User: The target is a peptidyl-prolyl cis-trans isomerase from flowering plants (Mesangiospermae): MSSSAAVGQVRASHILIKHQGSRRPASWKDPEGRIIKNTTRESAVSQLTVIREDIISGKSKFEDVASRISDCSSAKRGGDLGPFGRGQMQKPFEEATFALKVGEVSDIVDTDSGVHIIKRIA

The starting design is an 87-residue minibinder: MSIAEVRRKIRENERRLRELKRIDAILDRILESLKRRKKKASGGERRRLEEMMRMVFYLLGAAEHGMSVASNYIRYLRKKLREMLAQ

Folding the sequences together gives this model.
């Protein structure tokens, strides 16, 4: 089996947009935080809402957008975080991921890192 | 998981967290060196230094994510261990 999710684990990709309220308002694509520190949470949510709609409608591929847009270092892997179990991620992220069916994309999830959409792979 | 397995995983993640903290500190030092050099650079040298800084930020992000995961899991496992020992 090529599945990378063991019992009690999921595997997911995500797209993270950071904003001025994020725990660390800088990233690989904005190392000095010039854009992030001037992005409100509401603007980040608005951007991610449009991105989510494009992905759900098939206009964009989740992994392509993640590679280009995500403020997480997982961007270099199309947003793929690999397998994880309970207790490993921030609670809102964990809860959202475990509630998804394989292949589903979450609603917008808010964590200390920023705002996310999550795609369950396994 | 048995009590022994939980304790082993705590130790494993504590070691991982220490390793990642050391890596993070090294990457931070490299980043500070690149920032200083960038202040004095122009043209192609400045652009090359900016590209190197992006690469270091990728690695810093990965290390910090790993530290967060290890830290969260240690907290979770310690809670689990307390519950198991209270039975």
């Amino acid at each position: 089996m090529s599945s990378s999710a063991a019992v009690g684990q999921v595997r997911a990709s995500h797209i993270l947009i950071k904003h001025q309220g994020s725990r660390r308002p800088a990233s690989w694509k904005d190392p000095e935080g010039r854009i992030i520190k001037n992005t409100t949470r509401e603007s980040a949510v608005s951007q991610l809402t449009v991105i989510r709609e494009d992905i759900i409608s098939g206009k964009s591929k989740f992994e392509d957008v993640a590679s280009r847009i995500s403020d997480c270092s997982s961007a270099k892997r199309g947003g793929d975080l690999g397998p994880f179990g309970r207790g490993q991620m921030q609670k809102p992220f964990e809860e959202a991921t475990f509630a998804l069916k394989v292949g589903e994309v979450s609603d917008i999830v808010d964590t200390d890192s920023g705002v996310h959409i999550i795609k369950r792979i396994a | 998981m048995s009590i022994a397995e939980v304790r082993r995983k705590i130790r494993e993640n504590e070691r991982r967290l220490r390793e990642l903290k050391r890596i993070d500190a090294i990457l931070d030092r490299i980043l500070e060196s690149l920032k200083r050099r960038k202040k004095k650079a122009s043209g192609g040298e400045r652009r090359r230094l900016e590209e190197m800084m992006r690469m270091v930020f990728y690695l810093l992000g990965a290390a910090e994510h790993g530290m967060s995961v290890a830290s969260n899991y240690i907290r979770y496992l310690r809670k689990k261990l307390r519950e198991m020992l209270a039975q």

Where do they meet?

Expert: Every structure and binding outcome here is computed, with nothing measured in an experiment. The binder mainly uses its second helix. Its Phe57 and Tyr58 lie against target Trp28, and its Glu64 forms a salt bridge with target Arg24 in the same loop. Further along, binder His65, Val69, Asn72, Tyr73 and Tyr76 cover another target loop, Gly87 to Met89. From the first helix, binder Lys38 pairs with target Glu32.

User: Take the best design so far as the reference for each trial. What does mutating binder serine 68 to aspartate do?

Expert: It is predicted to strengthen binding. Ser68, on the second helix, only grazes target Gln88, whereas aspartate forms salt bridges with target Arg23 and Arg24. A negative charge beside these arginines plausibly explains the gain. Asp68 joins the reference.

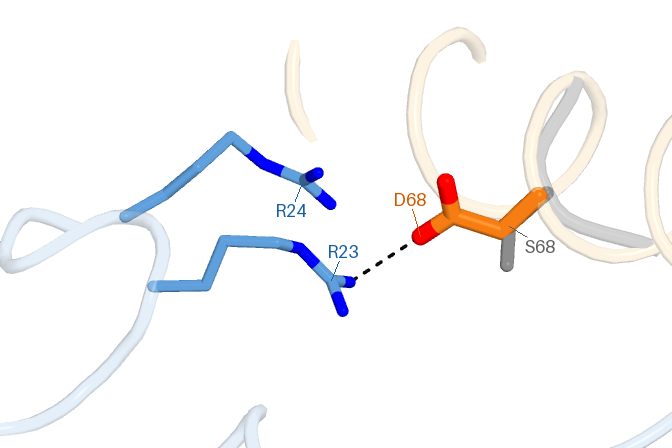
Serine 68 to aspartate, with the old side chain in gray, the new one in orange, and target Arg23 and Arg24 in blue. Throughout, dashed lines are the polar contacts of just the one model drawn; the text follows the consensus of the predictions, so the two can differ.

User: What about arginine 54 to phenylalanine?

Expert: That comes out far behind in the prediction. The ring rests on target Trp28, which the arginine hardly reaches, and the binder's first helix gains contacts with target Arg24 and Pro31. However, binder Asn72 loses its hydrogen bond and packing with target Gln88. The gains may come at the expense of that end of the interface.

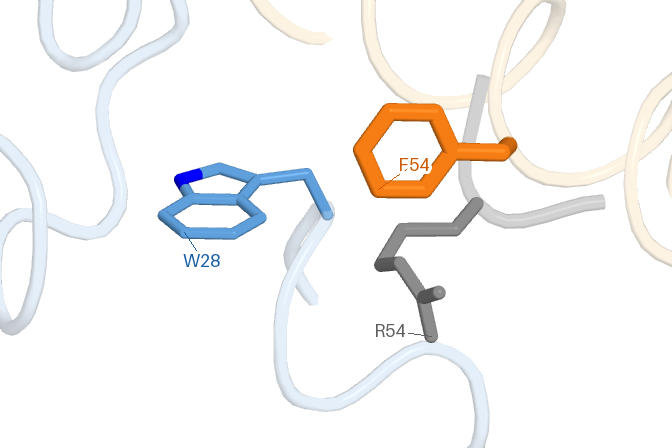
Arginine 54 to phenylalanine, beside target Trp28.

User: And arginine 54 to phenylalanine together with aspartate 68 to glutamate?

Expert: The pair is far inferior by the score. The binder cannot be placed with confidence, so there are no new contacts to compare with Asp68's salt bridges. Since Phe54 alone is already very unfavorable, the effect of glutamate remains unclear. Neither mutation is kept.

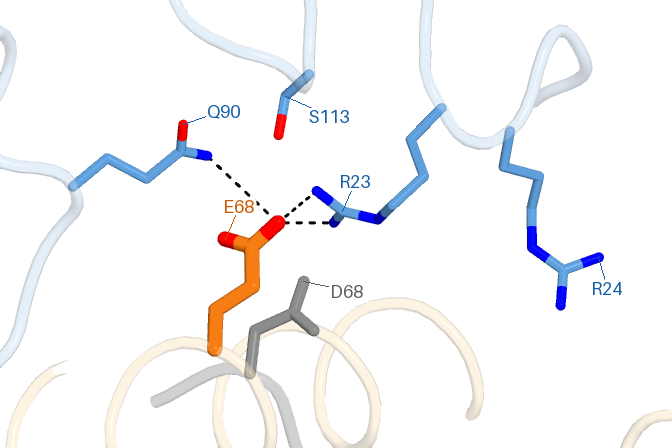
Aspartate 68 to glutamate, with target Arg23, Arg24, Gln90 and Ser113.

User: How does tyrosine 58 to leucine fare?

Expert: It comes out about level, so Tyr58 stays. The tyrosine sits against Ser73 and Lys76 in a target helix. Leucine preserves those contacts and reaches target Trp28, as does binder Phe57. A sizeable nonpolar side chain apparently can stand in for the ring and its hydroxyl.

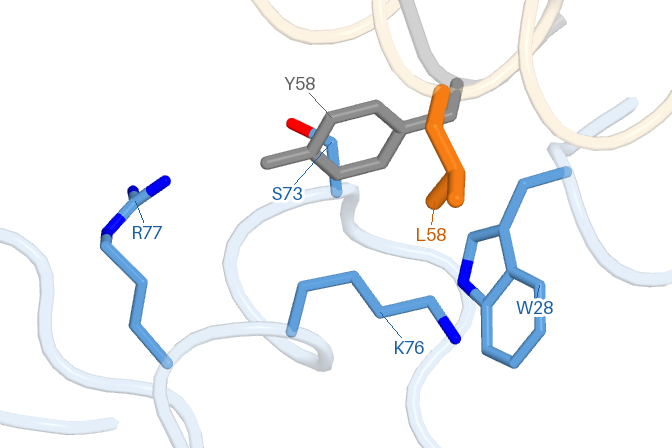
Tyrosine 58 to leucine, among target Trp28, Ser73, Lys76 and Arg77.

User: And tyrosine 58 to alanine?

Expert: This is predicted to weaken binding sharply. Alanine only brushes target Ser73, and the binder shifts. Its Asp24 and Asp28 pick up salt bridges with target Arg24, but its Val69 leaves target Met89 and its Asn72 leaves target Gln88. Bulk at position 58 seems to help seat the whole helix.

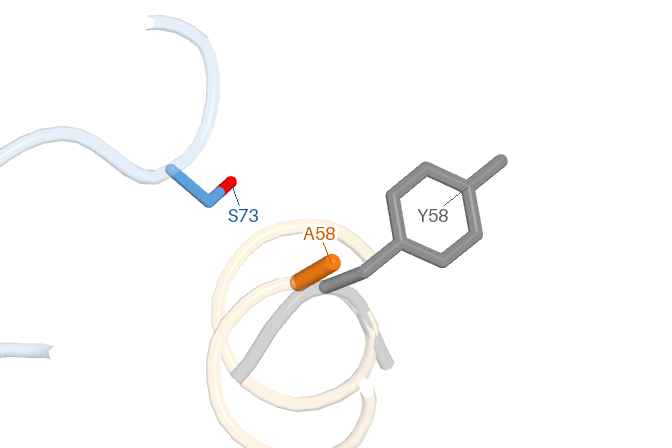
Tyrosine 58 to alanine near target Ser73, with the old binder overlaid on the new pose.

User: What about tyrosine 58 to serine?

Expert: It is computed to be strongly unfavorable, and the reference keeps tyrosine. Serine scarcely reaches target Ser73 and Lys76, and the pose shifts again. Binder Asn72 loses target Gln88, and binder Tyr73 loses its backbone hydrogen bond to target Gly87. Alongside leucine and alanine, this suggests that filling the space matters more than offering a hydroxyl.

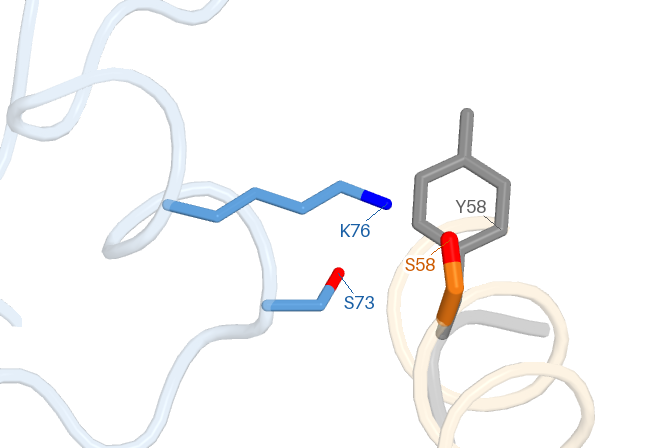
Tyrosine 58 to serine near target Ser73 and Lys76, with the old binder overlaid on the new pose.

User: What happens with histidine 65 to tryptophan?

Expert: Predicted binding is essentially unchanged, and the mutation is not adopted. Histidine lies against target Met89, while the larger tryptophan also reaches target His14, Cys72 and Leu81. There is room for a big ring, though the contacts do not explain why the added packing brings no gain.

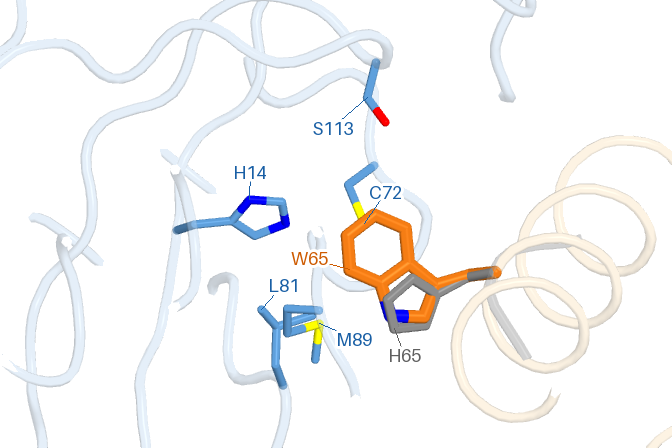
Histidine 65 to tryptophan, with target His14, Cys72, Leu81 and Met89.

User: How about a trial combining leucine 31 to phenylalanine with histidine 65 to tyrosine?

Expert: The combination comes out ahead in the prediction and becomes the reference. On the first helix, Leu31 has no consistent partner, but Phe31 rests on the target's Pro31. Tyr65 keeps histidine's contact with target Met89 and adds Leu81. Binder Met53, Arg54 and Phe57 also gain packing on target Glu32, Pro31 and Ala26, respectively. Both new rings meet nonpolar surfaces, which may help, but neither can take the credit alone.

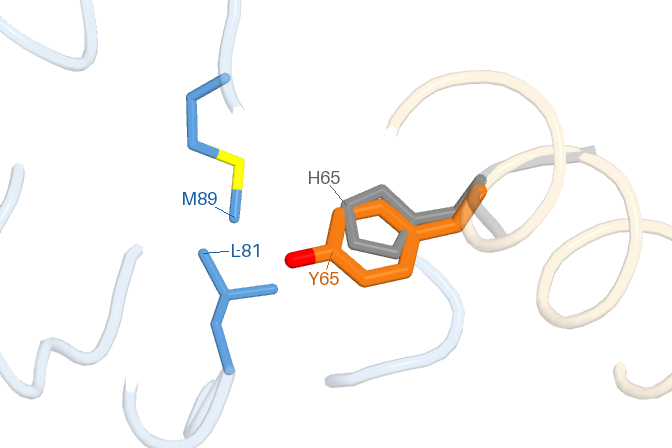
Histidine 65 to tyrosine, beside target Leu81 and Met89.

User: What does phenylalanine 31 to valine do?

Expert: It roughly ties with the reference, which retains Phe31. The smaller valine gives up the contact with target Pro31, and binder Met53 loses target Glu32. Those contacts therefore look dispensable. This hints that Tyr65 matters more in the preceding trial, although it is never tested alone.

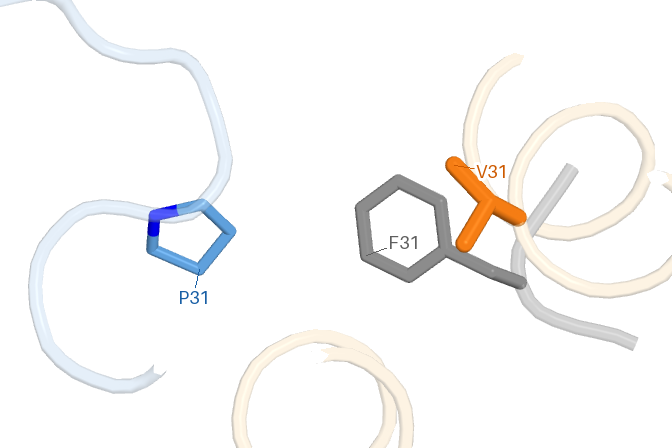
Binder phenylalanine 31 to valine, near target Pro31.

User: And glutamate 64 to lysine?

Expert: That is predicted to diminish binding greatly, so Glu64 stays. The glutamate lies along target Arg24 and forms a salt bridge with it, whereas the lysine variant has no reliable placement. A likely reason is that it removes an attraction and brings positive charge to an already positive patch.

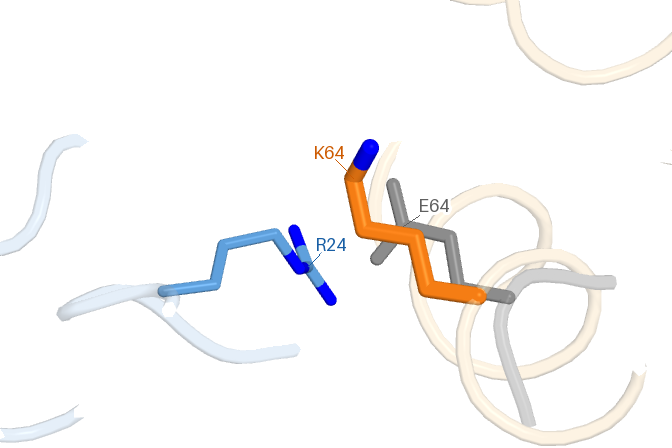
Glutamate 64 to lysine, with target Arg24.

User: How does methionine 53 to lysine turn out?

Expert: By the score it is far inferior, and it is dropped. Methionine's packing on target Glu32 becomes a salt bridge, while neighboring binder Arg54 loses target Pro31. The charge pair may not repay the lost packing, but the contacts do not readily explain so large a decline.

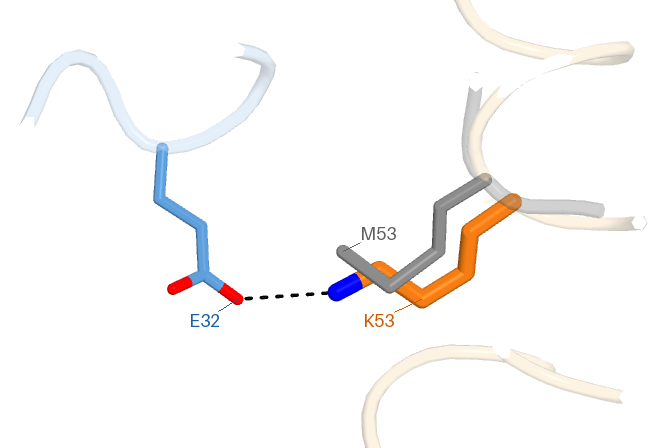
Methionine 53 to lysine, beside target Glu32.

User: What about phenylalanine 31 to tyrosine?

Expert: The prediction puts it far behind, leaving Phe31 in place. Tyrosine only skims target Pro31, and binder Met53 and Arg54 lose their packing on target Glu32 and Pro31. Because valine is tolerated, losing the ring's contact is unlikely to be the cause. The added hydroxyl may instead disturb the local fit. Arg54's contact also disappears with Lys53 but survives with Val31, so it may be the one that matters.

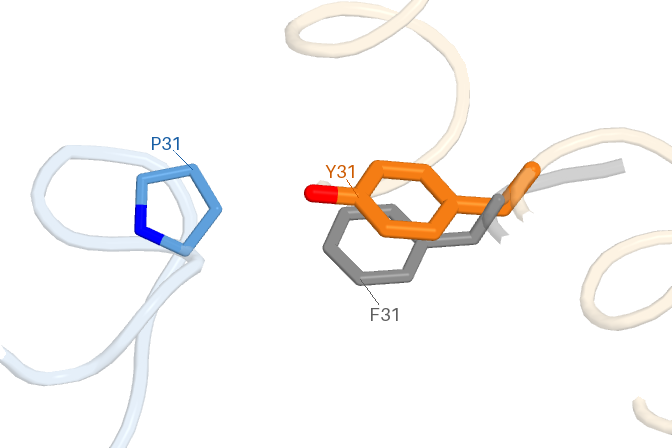
Binder phenylalanine 31 to tyrosine, near target Pro31.

User: What happens with phenylalanine 57 to alanine?

Expert: It is predicted to boost binding, and Ala57 enters the reference. Phenylalanine spreads over target Ala26, Ser27, Trp28 and Pro31, while alanine touches only Pro31. Elsewhere, binder Asp24 gains a salt bridge with target Arg24, binder Tyr58 gains a backbone hydrogen bond to target Ser73, and binder Glu64 switches its salt bridge from target Arg24 to Lys18. Removing the ring may let the helices settle more comfortably against the target.

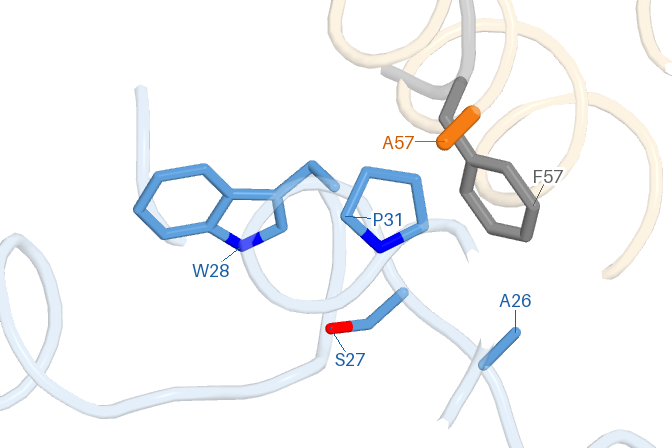
Phenylalanine 57 to alanine, with target Ala26, Ser27, Trp28 and Pro31.

User: And aspartate 68 to serine, restoring the starting residue?

Expert: The computed effect is about neutral, so Asp68 remains. Its salt bridge with target Arg23 gives way to glancing contacts with target Arg23, Gln88 and Gln90. The charge seems less important than in the first trial, perhaps because binder Asp24 now helps Glu64 engage the positive patch. A mutation's value can depend on the design around it.

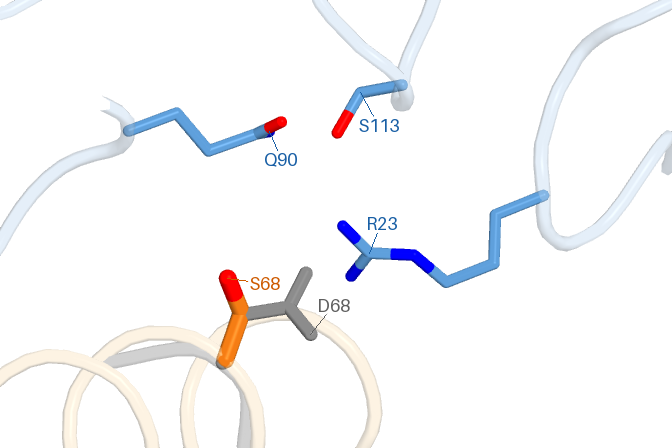
Aspartate 68 to serine, with target Arg23, Gln90 and Ser113.

User: What does glutamate 64 to phenylalanine do?

Expert: This mutation is computed to be highly unfavorable and is not kept. The salt bridge with target Lys18 and the packing on Arg24 vanish, and the binder adopts a different pose with the ring against target Ile69. The acid probably helps set the binder's orientation.

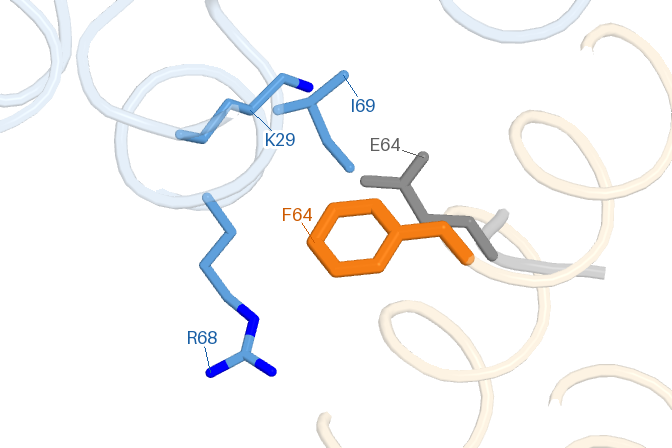
Glutamate 64 to phenylalanine near target Lys29, Arg68 and Ile69, with the old binder overlaid on the new pose.

User: How about tyrosine 76 to phenylalanine?

Expert: The two are about even by the score, and Tyr76 stays. Either ring, late in the second helix, lies against target Arg86 and Gly87, so the hydroxyl appears to add little.

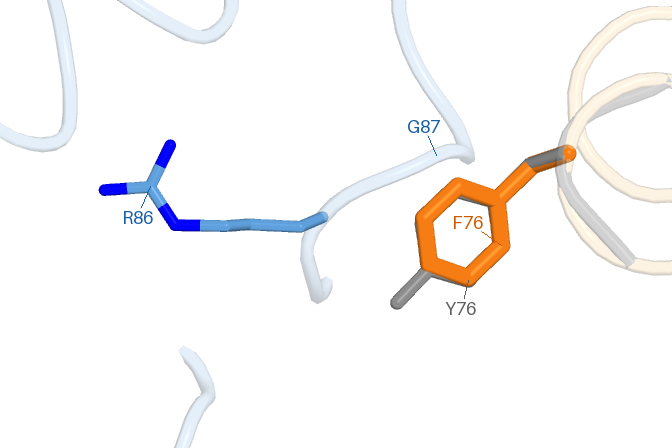
Tyrosine 76 to phenylalanine, beside target Arg86 and Gly87.

User: And glutamate 64 to aspartate?

Expert: Predicted binding hardly moves, so the reference stands. The shorter acid still rests on target Arg24 but pairs with target Arg23 in place of Lys18, while binder Asp68 loses its own bridge to Arg23. The patch seems to accept negative charge in more than one arrangement.

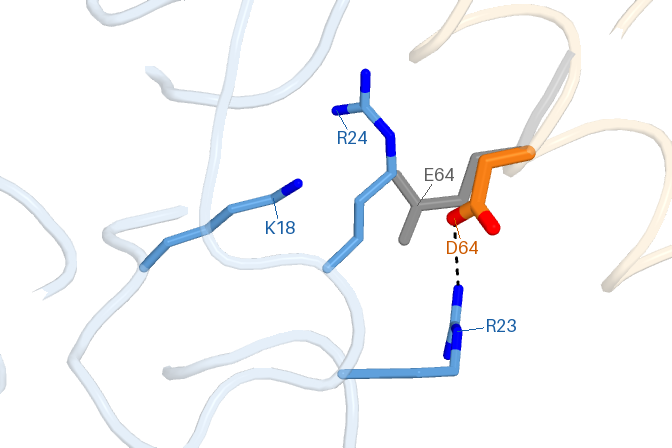
Glutamate 64 to aspartate, among target Lys18, Arg23 and Arg24.

User: What about glutamate 64 to tyrosine?

Expert: It is predicted to weaken binding severely and is set aside. Glutamate's contacts with target Lys18 and Arg24 are lost as the binder takes another pose, where tyrosine meets target Ile69 and hydrogen bonds to the backbone of target Arg68. A neutral hydroxyl apparently cannot replace the charge.

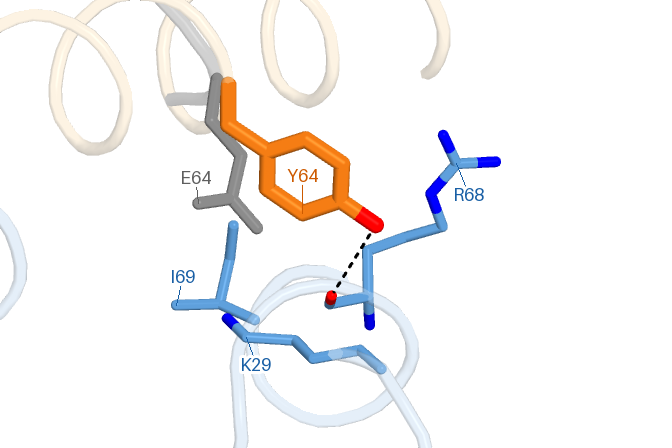
Glutamate 64 to tyrosine near target Lys29, Arg68 and Ile69, with the old binder overlaid on the new pose.

User: How does valine 69 to serine fare?

Expert: It comes out behind in the prediction, so Val69 is retained. Valine nestles against target Gln88 and Met89, while serine makes only faint contact with Gln88. The smaller, polar side chain probably covers this surface less well.

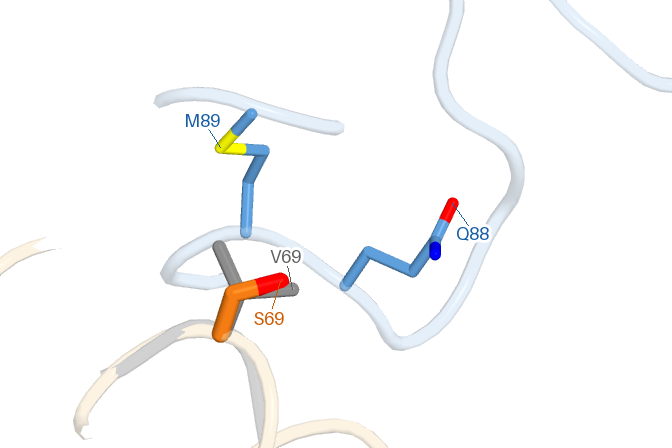
Valine 69 to serine, beside target Gln88 and Met89.

User: Which design is best overall?

Expert: The predictions favor this sequence: MSIAEVRRKIRENERRLRELKRIDAILDRIFESLKRRKKKASGGERRRLEEMMRMVAYLLGAAEYGMDVASNYIRYLRKKLREMLAQ

It carries leucine 31 to phenylalanine, phenylalanine 57 to alanine, histidine 65 to tyrosine and serine 68 to aspartate. It is far superior to the starting design by the score, and its interface is predicted with confidence.

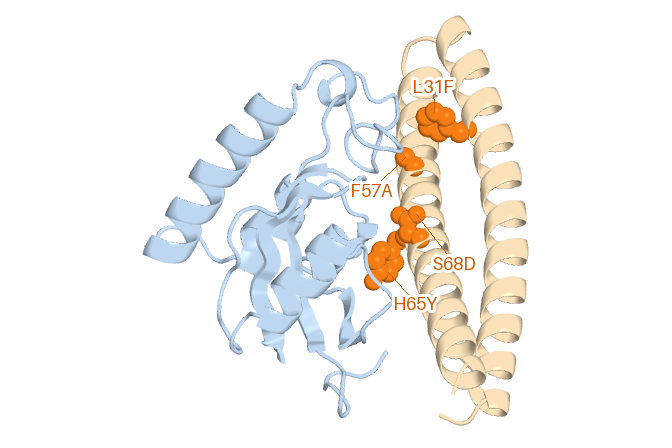
The whole final complex, with the target in pale blue, the binder in pale orange and the side chains that differ from the start as orange spheres.

User: So what does this target want from a binder?

Expert: The predictions favor a helix that presents acidic side chains to target Lys18, Arg23 and Arg24. Binder position 64 is the clearest case, where glutamate or aspartate serves. Binder Asp24 and Asp68 engage the same patch, although Asp68 is replaceable by serine in the final design.

They also favor substantial packing on either side. Binder position 58 suits tyrosine or leucine against target Trp28, Ser73 and Lys76. Position 65 accommodates an aromatic ring by target Leu81 and Met89, position 69 prefers valine to serine, and position 76 takes tyrosine or phenylalanine. The hydrogen bonds from binder Asn72 and Tyr73 to the backbone of target Gln88 and Gly87 look worth preserving, though neither position is mutated directly. Near target Pro31, binder position 57 does better with alanine than phenylalanine, and position 31 accepts phenylalanine or valine.

In the binder, the predictions argue against lysine or an aromatic ring at 64, a small residue at 58, tyrosine at 31, lysine at 53 and phenylalanine at 54. Several of these make a new contact while losing others, so the favored side chains are those that suit their own neighbors and keep the rest of the helix seated.